# Designing a minibinder against a GIY-YIG nuclease family protein

A protein surface that mixes acidic and hydrocarbon side chains poses a chemical problem. A partner must cover the nonpolar groups without stranding the nearby carboxylates, which are costly to remove from water. The site considered here, on a GIY-YIG nuclease family protein from Eubacteriales, was of this kind. All structures and binding outcomes below were computed, and none was measured.

Target sequence, possibly one domain of the protein: MTERQKQLRDAYKAMKPPMGVYIFECLPTGKAYLGAAQDLRGRMNGTRFKLESGFYPCKSLLADWKQYGSEQFRIEVLETLAYDEKDEARTDYREDLEALRDLIAERYPEHEFLRT

Starting binder, 78 residues: KKKKKKKSAEGVKPGETEEEVYKRLYSSFSAVSKANLRIVAENFLELLKQNRNSGKLGYPPSIIQRALIDVYREKKAQ

Predicted structure:
């Protein structure tokens, strides 16, 4: 197998980005903003971009972001959701992602859900 | 001085089918969920962590997650 063939195969596999549950935790207040996304990196990066621009639908998160600044937040992936290996045609994981988010929220007494 | 040993999670048993793994995990999570969903979430996340980190437990991650999600949905629908 050539190096070019390996690169094409690896690019094809990257069509399934990691999905799961992420957090924007405001450390000064302890409030957890929990989200679920089928593309974690895209969602987390997009959220940071919108917050920096001063526009984001979750007003509580936006207010905390403006008051404390980005350096006062813990931003990380809490858990990934595995793709269904037996149904490679499946494209919608919203219900599973939200169930995982809700389960993880049991560990956060003060939380608010971000839009899936 | 006494020390409480942390029990490592049991891996997939020899010859266990995917259906048998699912049923065993579902039963375990369902039994705990009657008492406390937070404990179920903690046990689930610990099992996922051990399965991911050791690589020796042999669970397909999708089976662990499916069993727990199904238990959670059943309890929330009550």
């Amino acid at each position: 197998m050539t190096e070019r063939q390996k690169q094409l195969r690896d690019a094809y596999k990257a069509m399934k980005p990691p999905m799961g549950v992420y957090i924007f935790e405001c450390l000064p207040t302890g409030k957890a903003y929990l989200g679920a996304a089928q593309d974690l990196r895209g969602r987390m990066n997009g959220t940071r971009f919108k917050l920096e621009s001063g526009f984001y639908p979750c007003k509580s998160l936006l207010a905390d972001w403006k008051q404390y600044g980005s350096e006062q937040f813990r931003i990380e992936v809490l858990e990934t959701l595995a793709y269904d290996e037996k149904d490679e045609a499946r494209t919608d994981y919203r219900e599973d992602l939200e169930a995982l988010r809700d389960l993880i929220a049991e560990r956060y007494p003060e939380h608010e859900f971000l839009r899936t | 001085k006494k020390k409480k040993k942390k029990k490592s999670a049991e891996g997939v048993k020899p010859g266990e089918t995917e259906e048998e793994v699912y049923k065993r995990l579902y039963s375990s999570f369902s039994a705990v969920s009657k008492a406390n969903l937070r404990i179920v979430a903690e046990n689930f996340l610990e099992l996922l962590k051990q399965n991911r980190n050791s690589g020796k437990l042999g669970y397909p991650p999708s089976i662990i997650q499916r069993a727990l999600i199904d238990v959670y949905r059943e309890k929330k629908a009550q």

The target's L100, L103 and I104 formed a nonpolar helical patch. Around it lay the acids E79, E95, D96, D102 and E106, along with the basic K86, R90 and R107. The binder faced this site mainly with its second and third helices and a loop between them. Each mutant was made from the best design so far and compared with it, and every edit refers to the binder.

1. With R66L and I69V, predicted affinity fell sharply. In the starting design, R66 on the third helix formed a salt bridge with target D96, despite lying near the like charge of target R90, and I69 rested against target D96 and A99. Leucine cannot form that bridge, but the mutant had no reliable pose, and neither edit could be blamed separately.

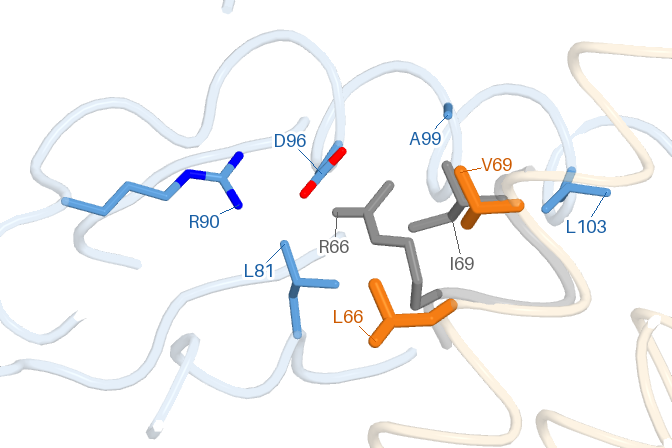
R66L and I69V laid onto the earlier pose near target R90, D96 and A99, with old side chains gray, new ones orange and target residues blue. Here and below, any dashes link polar atoms that lie close in one sampled model; the discussion ignores those that don't recur across predictions.

2. The mutant carrying R66Q, L68F and R73P was predicted to bind far more weakly. L68 had touched target L103, while R73 had paired with target E95 and D96. The edits removed positive charge opposite these acids and introduced proline, which tends to break helices. Either could have mattered, but no dependable pose emerged.

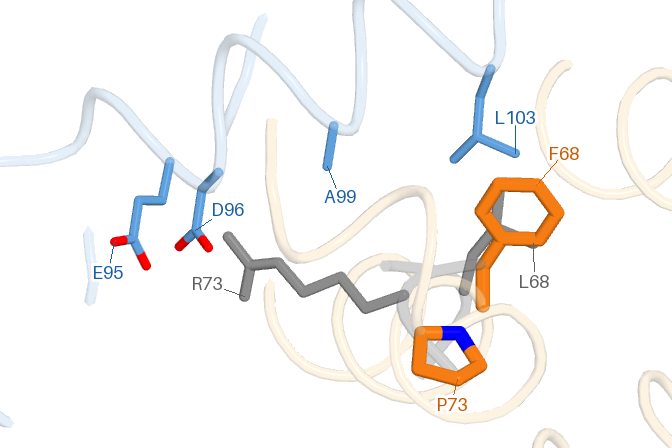
R73P and L68F laid onto the earlier pose beside target E95, D96 and L103.

3. R38E, R52K and R66K together gave a large predicted loss. R38, on the second helix, had hydrogen-bonded to the backbone of target E106, and R52, in the loop, had paired with target E79. The lysines preserved charge, whereas E38 put an acid opposite an acid. Repulsion was plausible, although the placement was too uncertain to show it.

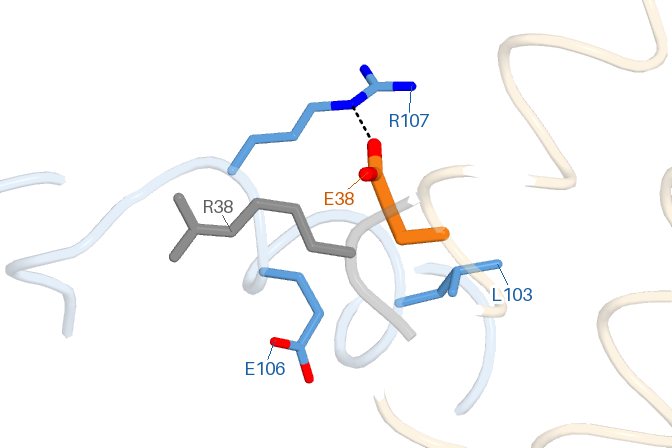
R38E near target L103, E106 and R107.

4. Combining R38E with I69F was computed to be unfavorable. The binder took a different pose, in which neither new residue kept a steady hold on the target. Charge reversal near target E106, or a bulky ring near target D96 and A99, may have displaced it.

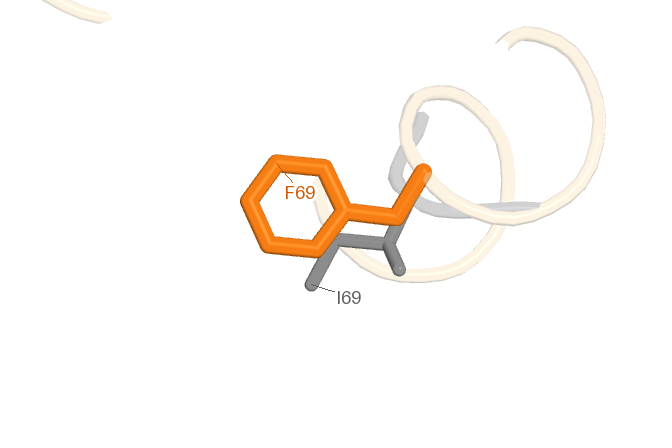
I69F, with the old binder laid onto the new pose and no target residue close enough to be drawn.

5. The R38F and L68I mutant was inferior by the score. F38 exchanged the contacts with target E106 for packing on target L103 and R107, and I68 only grazed L103. Binder E42 gained a salt bridge to target R107, but R52 lost its bridge to target E79, and L45 left target I104. The new contacts apparently did not repay these losses.

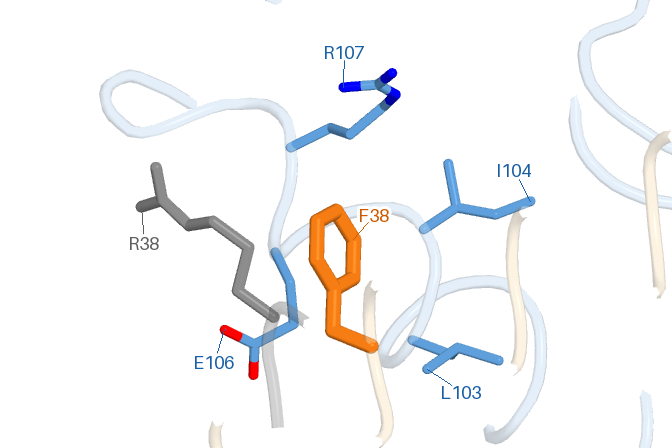
R38F among target L103, I104, E106 and R107.

6. Y72K was predicted to weaken binding greatly. The tyrosine, on the third helix, had lain against target D102 and L103. Lysine might pair with the acid, but it would also bring a charge next to the leucine. With no trustworthy pose for the mutant, the cause remained open.

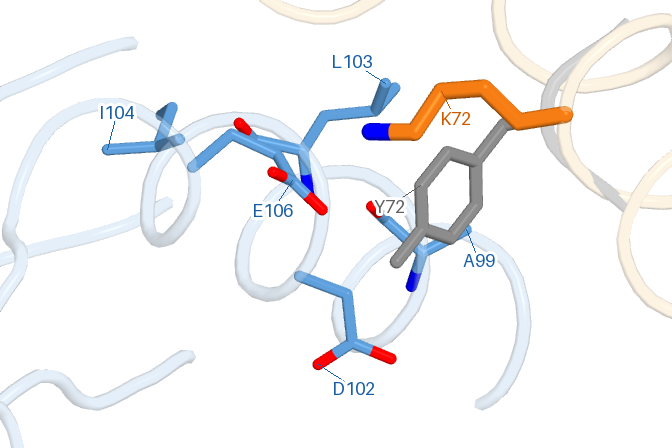
Y72K laid onto the earlier pose near target A99, D102 and L103.

7. F44M lowered predicted affinity. The phenylalanine, on the second helix, had packed against target L100, which the more flexible methionine did not steadily reach. The contacts of binder L45 with target I104 and of L48 and R52 with target E79 also disappeared, although K76 gained a bridge to target D102. The rigid ring may have helped to seat this helix.

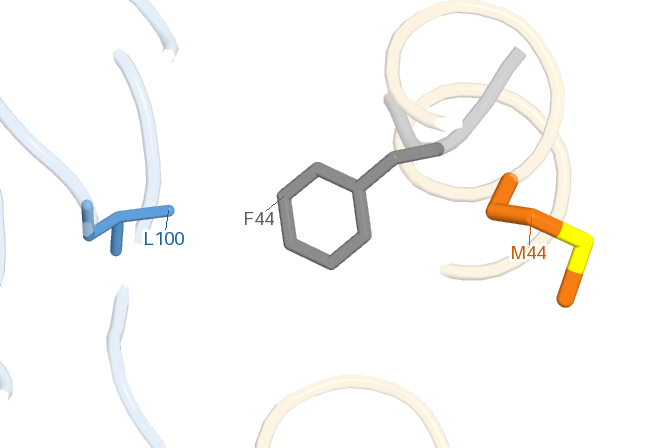
F44M beside target L100.

8. With K49A and R73K, predicted affinity rose, and this mutant became the best design so far. Position 49 had no steady target contact before or after. K73 kept the salt bridges to target E95 and D96, but gave up a hydrogen bond to the E95 backbone and came near target R90. Lysine thus appeared adequate for these acids, though the contacts, some of which were lost elsewhere, did not explain the gain.

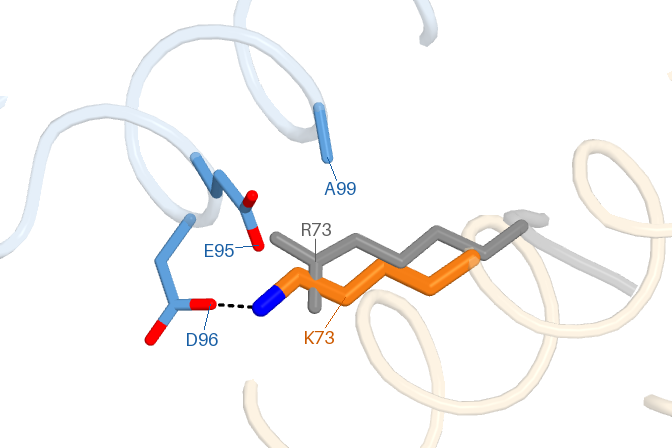
R73K beside target E95, D96 and A99.

9. R38K, E42K and Q65K were computed to be favorable together, and all were carried forward. K38 added a salt bridge to its packing on target E106, and K42 lay against target R107, where E42 had made no steady contact. Q65 had hydrogen-bonded to the backbone of target T80 and A82; K65 kept the T80 bond and added a bridge to target E79. Nonpolar contacts also rearranged, with binder L45 reaching target L103 and I69 reaching target L81 and L100. A better charge match to the acidic surface was a likely contributor, but no edit was isolated.

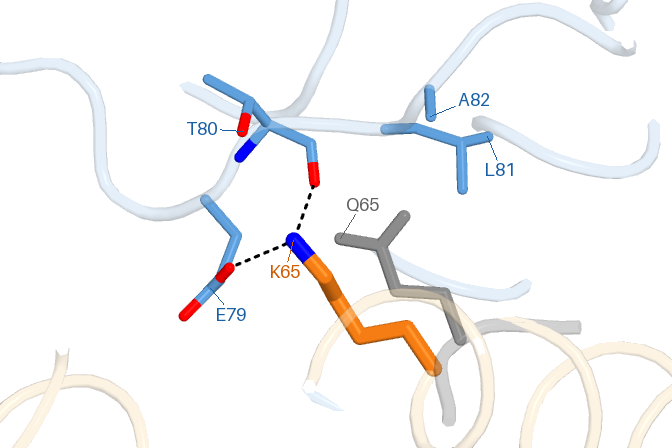
Q65K beside target E79, T80, L81 and A82.

10. The L48K and R66L mutant was predicted to bind much more weakly. L48 had only brushed target E79, and K48 found no steady partner. L66 lost the bridge to target D96, the pose shifted, and binder K38 parted from target E106. R66 may have served as an anchor, though it was not changed alone.

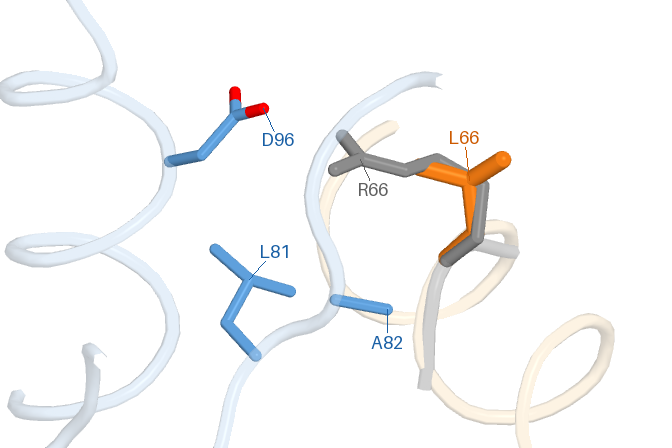
R66L near target L81, A82 and D96.

11. E46D left predicted affinity essentially unchanged and was not kept. On the second helix, E46 had packed against target R107, and the shorter aspartate formed a salt bridge with it. Binder K38 meanwhile lost its bridge to target E106, so one ion pair may simply have offset the other.

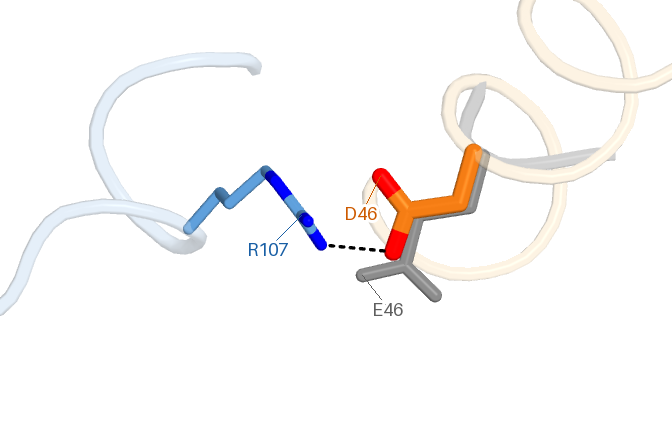
E46D beside target R107.

12. A large predicted loss followed R52H and Y72L. Histidine, shorter than arginine and usually neutral, did not maintain the bridge to target E79. L72 still covered target A99 and L103 but lacked the tyrosine's packing and hydrogen bond with target D102. The K38 bridge to target E106 also went, and the loss could not be divided between the edits.

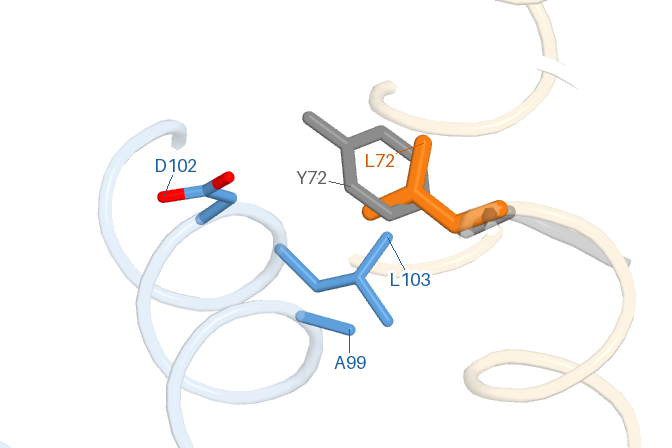
Y72L beside target A99, D102 and L103.

13. R52Y was inferior by the score. The uncharged tyrosine made no steady contact in place of the bridge to target E79. Farther away, binder K38 lost its bridge to target E106 and L45 left target L103. This single edit suggested that the loop arginine helped to hold the adjoining helix in position.

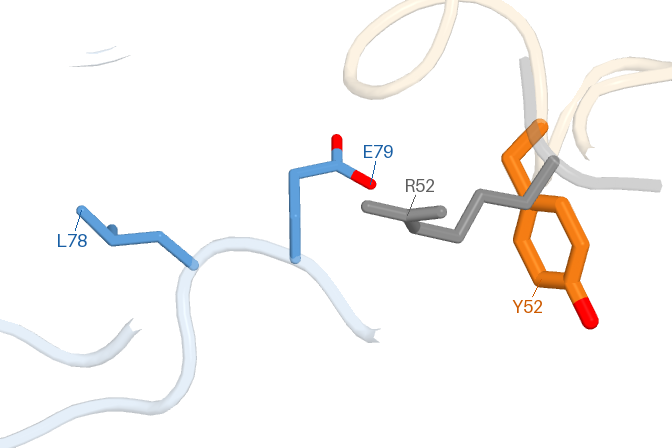
R52Y near target L78 and E79.

14. The I69V mutant was predicted to bind more tightly and became the best design so far. Valine, one methylene smaller, gave up target L81 while still packing on target D96 and L100. Binder L45 regained target I104, R66 hydrogen-bonded to the backbone of target A82, and K73 packed against D96. The smaller side chain probably let the helices settle closer. Its benefit here also cast suspicion on R66L in mutant 1, although the background differed.

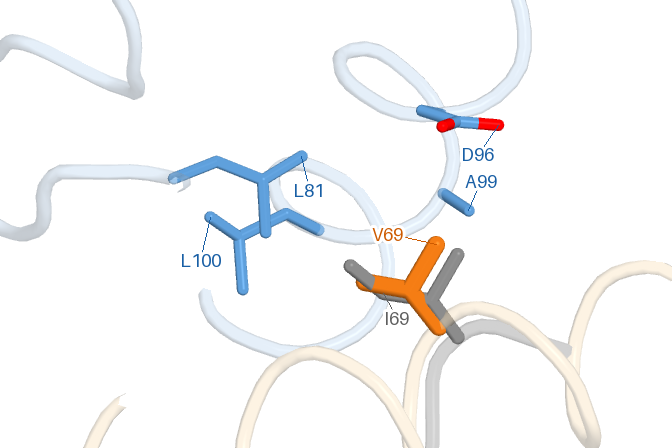
I69V among target L81, D96, A99 and L100.

15. With A41M, K42Q and I63P, predicted affinity fell steeply. M41 touched target L103, as alanine had. Q42 traded packing on target E106 and R107 for a hydrogen bond to the L103 backbone, and binder L45 left target E79. Position 63 had no steady target contact in either form, but proline could have disturbed the third helix. Crowding at 41 and lost charge at 42 were also possible causes.

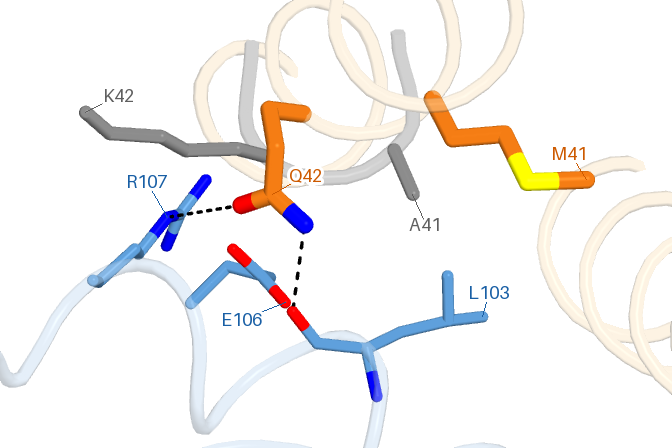
K42Q and A41M near target L103, E106 and R107.

16. A41G, K42S and K65F were computed to be strongly unfavorable in combination. Glycine lost the contact with target L103, and serine touched target E106 but no longer R107. F65 packed on target E79 and L100 but could form neither the salt bridge to E79 nor the hydrogen bond to target T80. Any of these losses may have contributed.

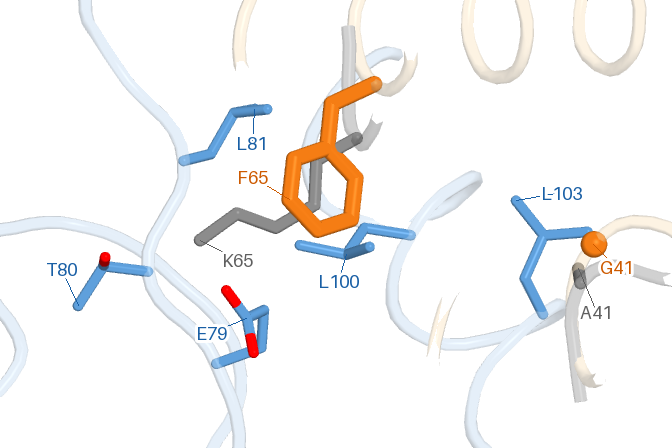
K65F and A41G near target E79, T80, L100 and L103.

17. The mutant with R66E, V69I and Y72V was far inferior by the score. E66 lost the links to target D96 and A82, plausibly because D96 repelled it. I69 touched target L81 again, undoing the favorable edit of mutant 14. V72 kept target A99 and L103 but lost D102.

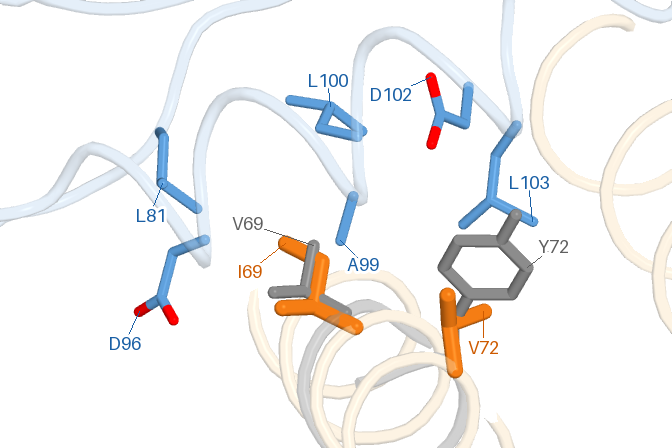
V69I and Y72V near target L81, D96, L100, D102 and L103.

18. Y72A made no appreciable difference to predicted binding and was not adopted. Alanine touched only target L103, giving up A99 and D102. The ring and its hydrogen bond therefore seemed dispensable in this design. That pointed toward the accompanying edits in mutants 12 and 17, and toward lysine itself in mutant 6.

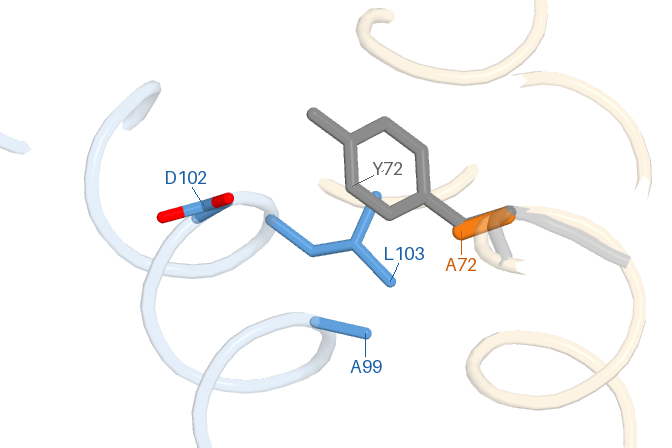
Y72A beside target A99, D102 and L103.

19. K65H caused a large drop in predicted affinity. Histidine still packed on target E79 and hydrogen-bonded to the backbone of target T80, but a hydrogen bond replaced the salt bridge to E79. Since so much else was preserved, the lysine's positive charge was probably what mattered.

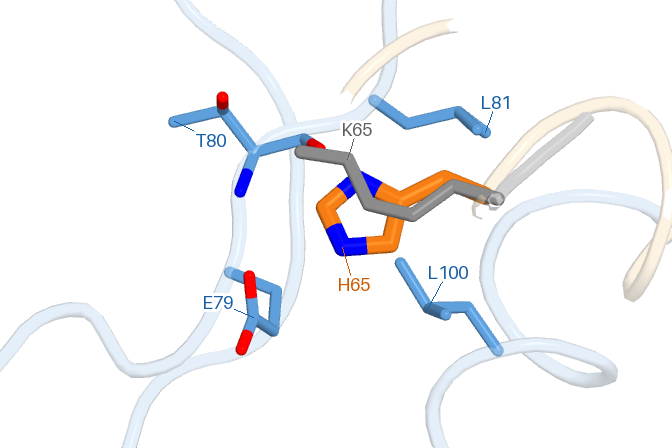
K65H beside target E79, T80, L81 and L100.

The best design overall was mutant 14, which carried R38K, E42K, K49A, Q65K, I69V and R73K. It had a confidently modelled interface and was predicted to bind far more tightly than the starting design.

Final sequence: KKKKKKKSAEGVKPGETEEEVYKRLYSSFSAVSKANLKIVAKNFLELLAQNRNSGKLGYPPSIIKRALVDVYKEKKAQ

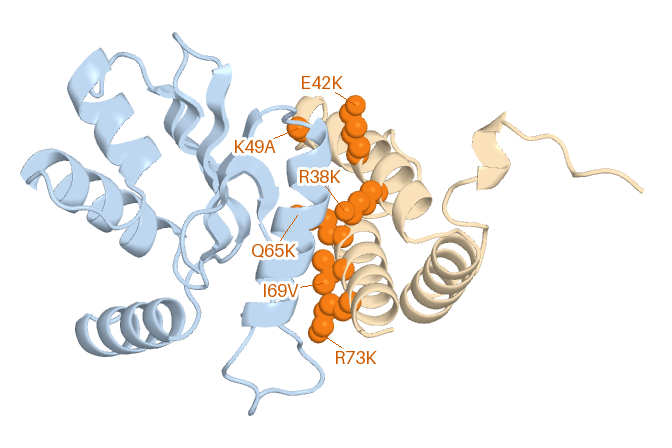
The final complex, with the target pale blue, the binder pale orange and side chains that differ from the start shown as orange spheres.

For this target, the predictions favored a compact nonpolar center bordered by long, positively charged side chains. Binder A41, L45 and V69 covered the patch formed by target L100, L103 and I104. Valine was preferred to isoleucine at 69, and phenylalanine to methionine at 44. Among the charges, single edits most clearly supported R52 and K65, both paired with target E79. R66 and K73 met target D96, and K38 met target E106. Every mutant that replaced R66 had a large predicted loss, though always with other edits present.

The predictions argued against removing positive charge at 52 or 65 and against lysine at 72, where alanine was tolerated. Less directly, they disfavored acids at 38 or 66, a bulky ring at 69 and proline in the third helix.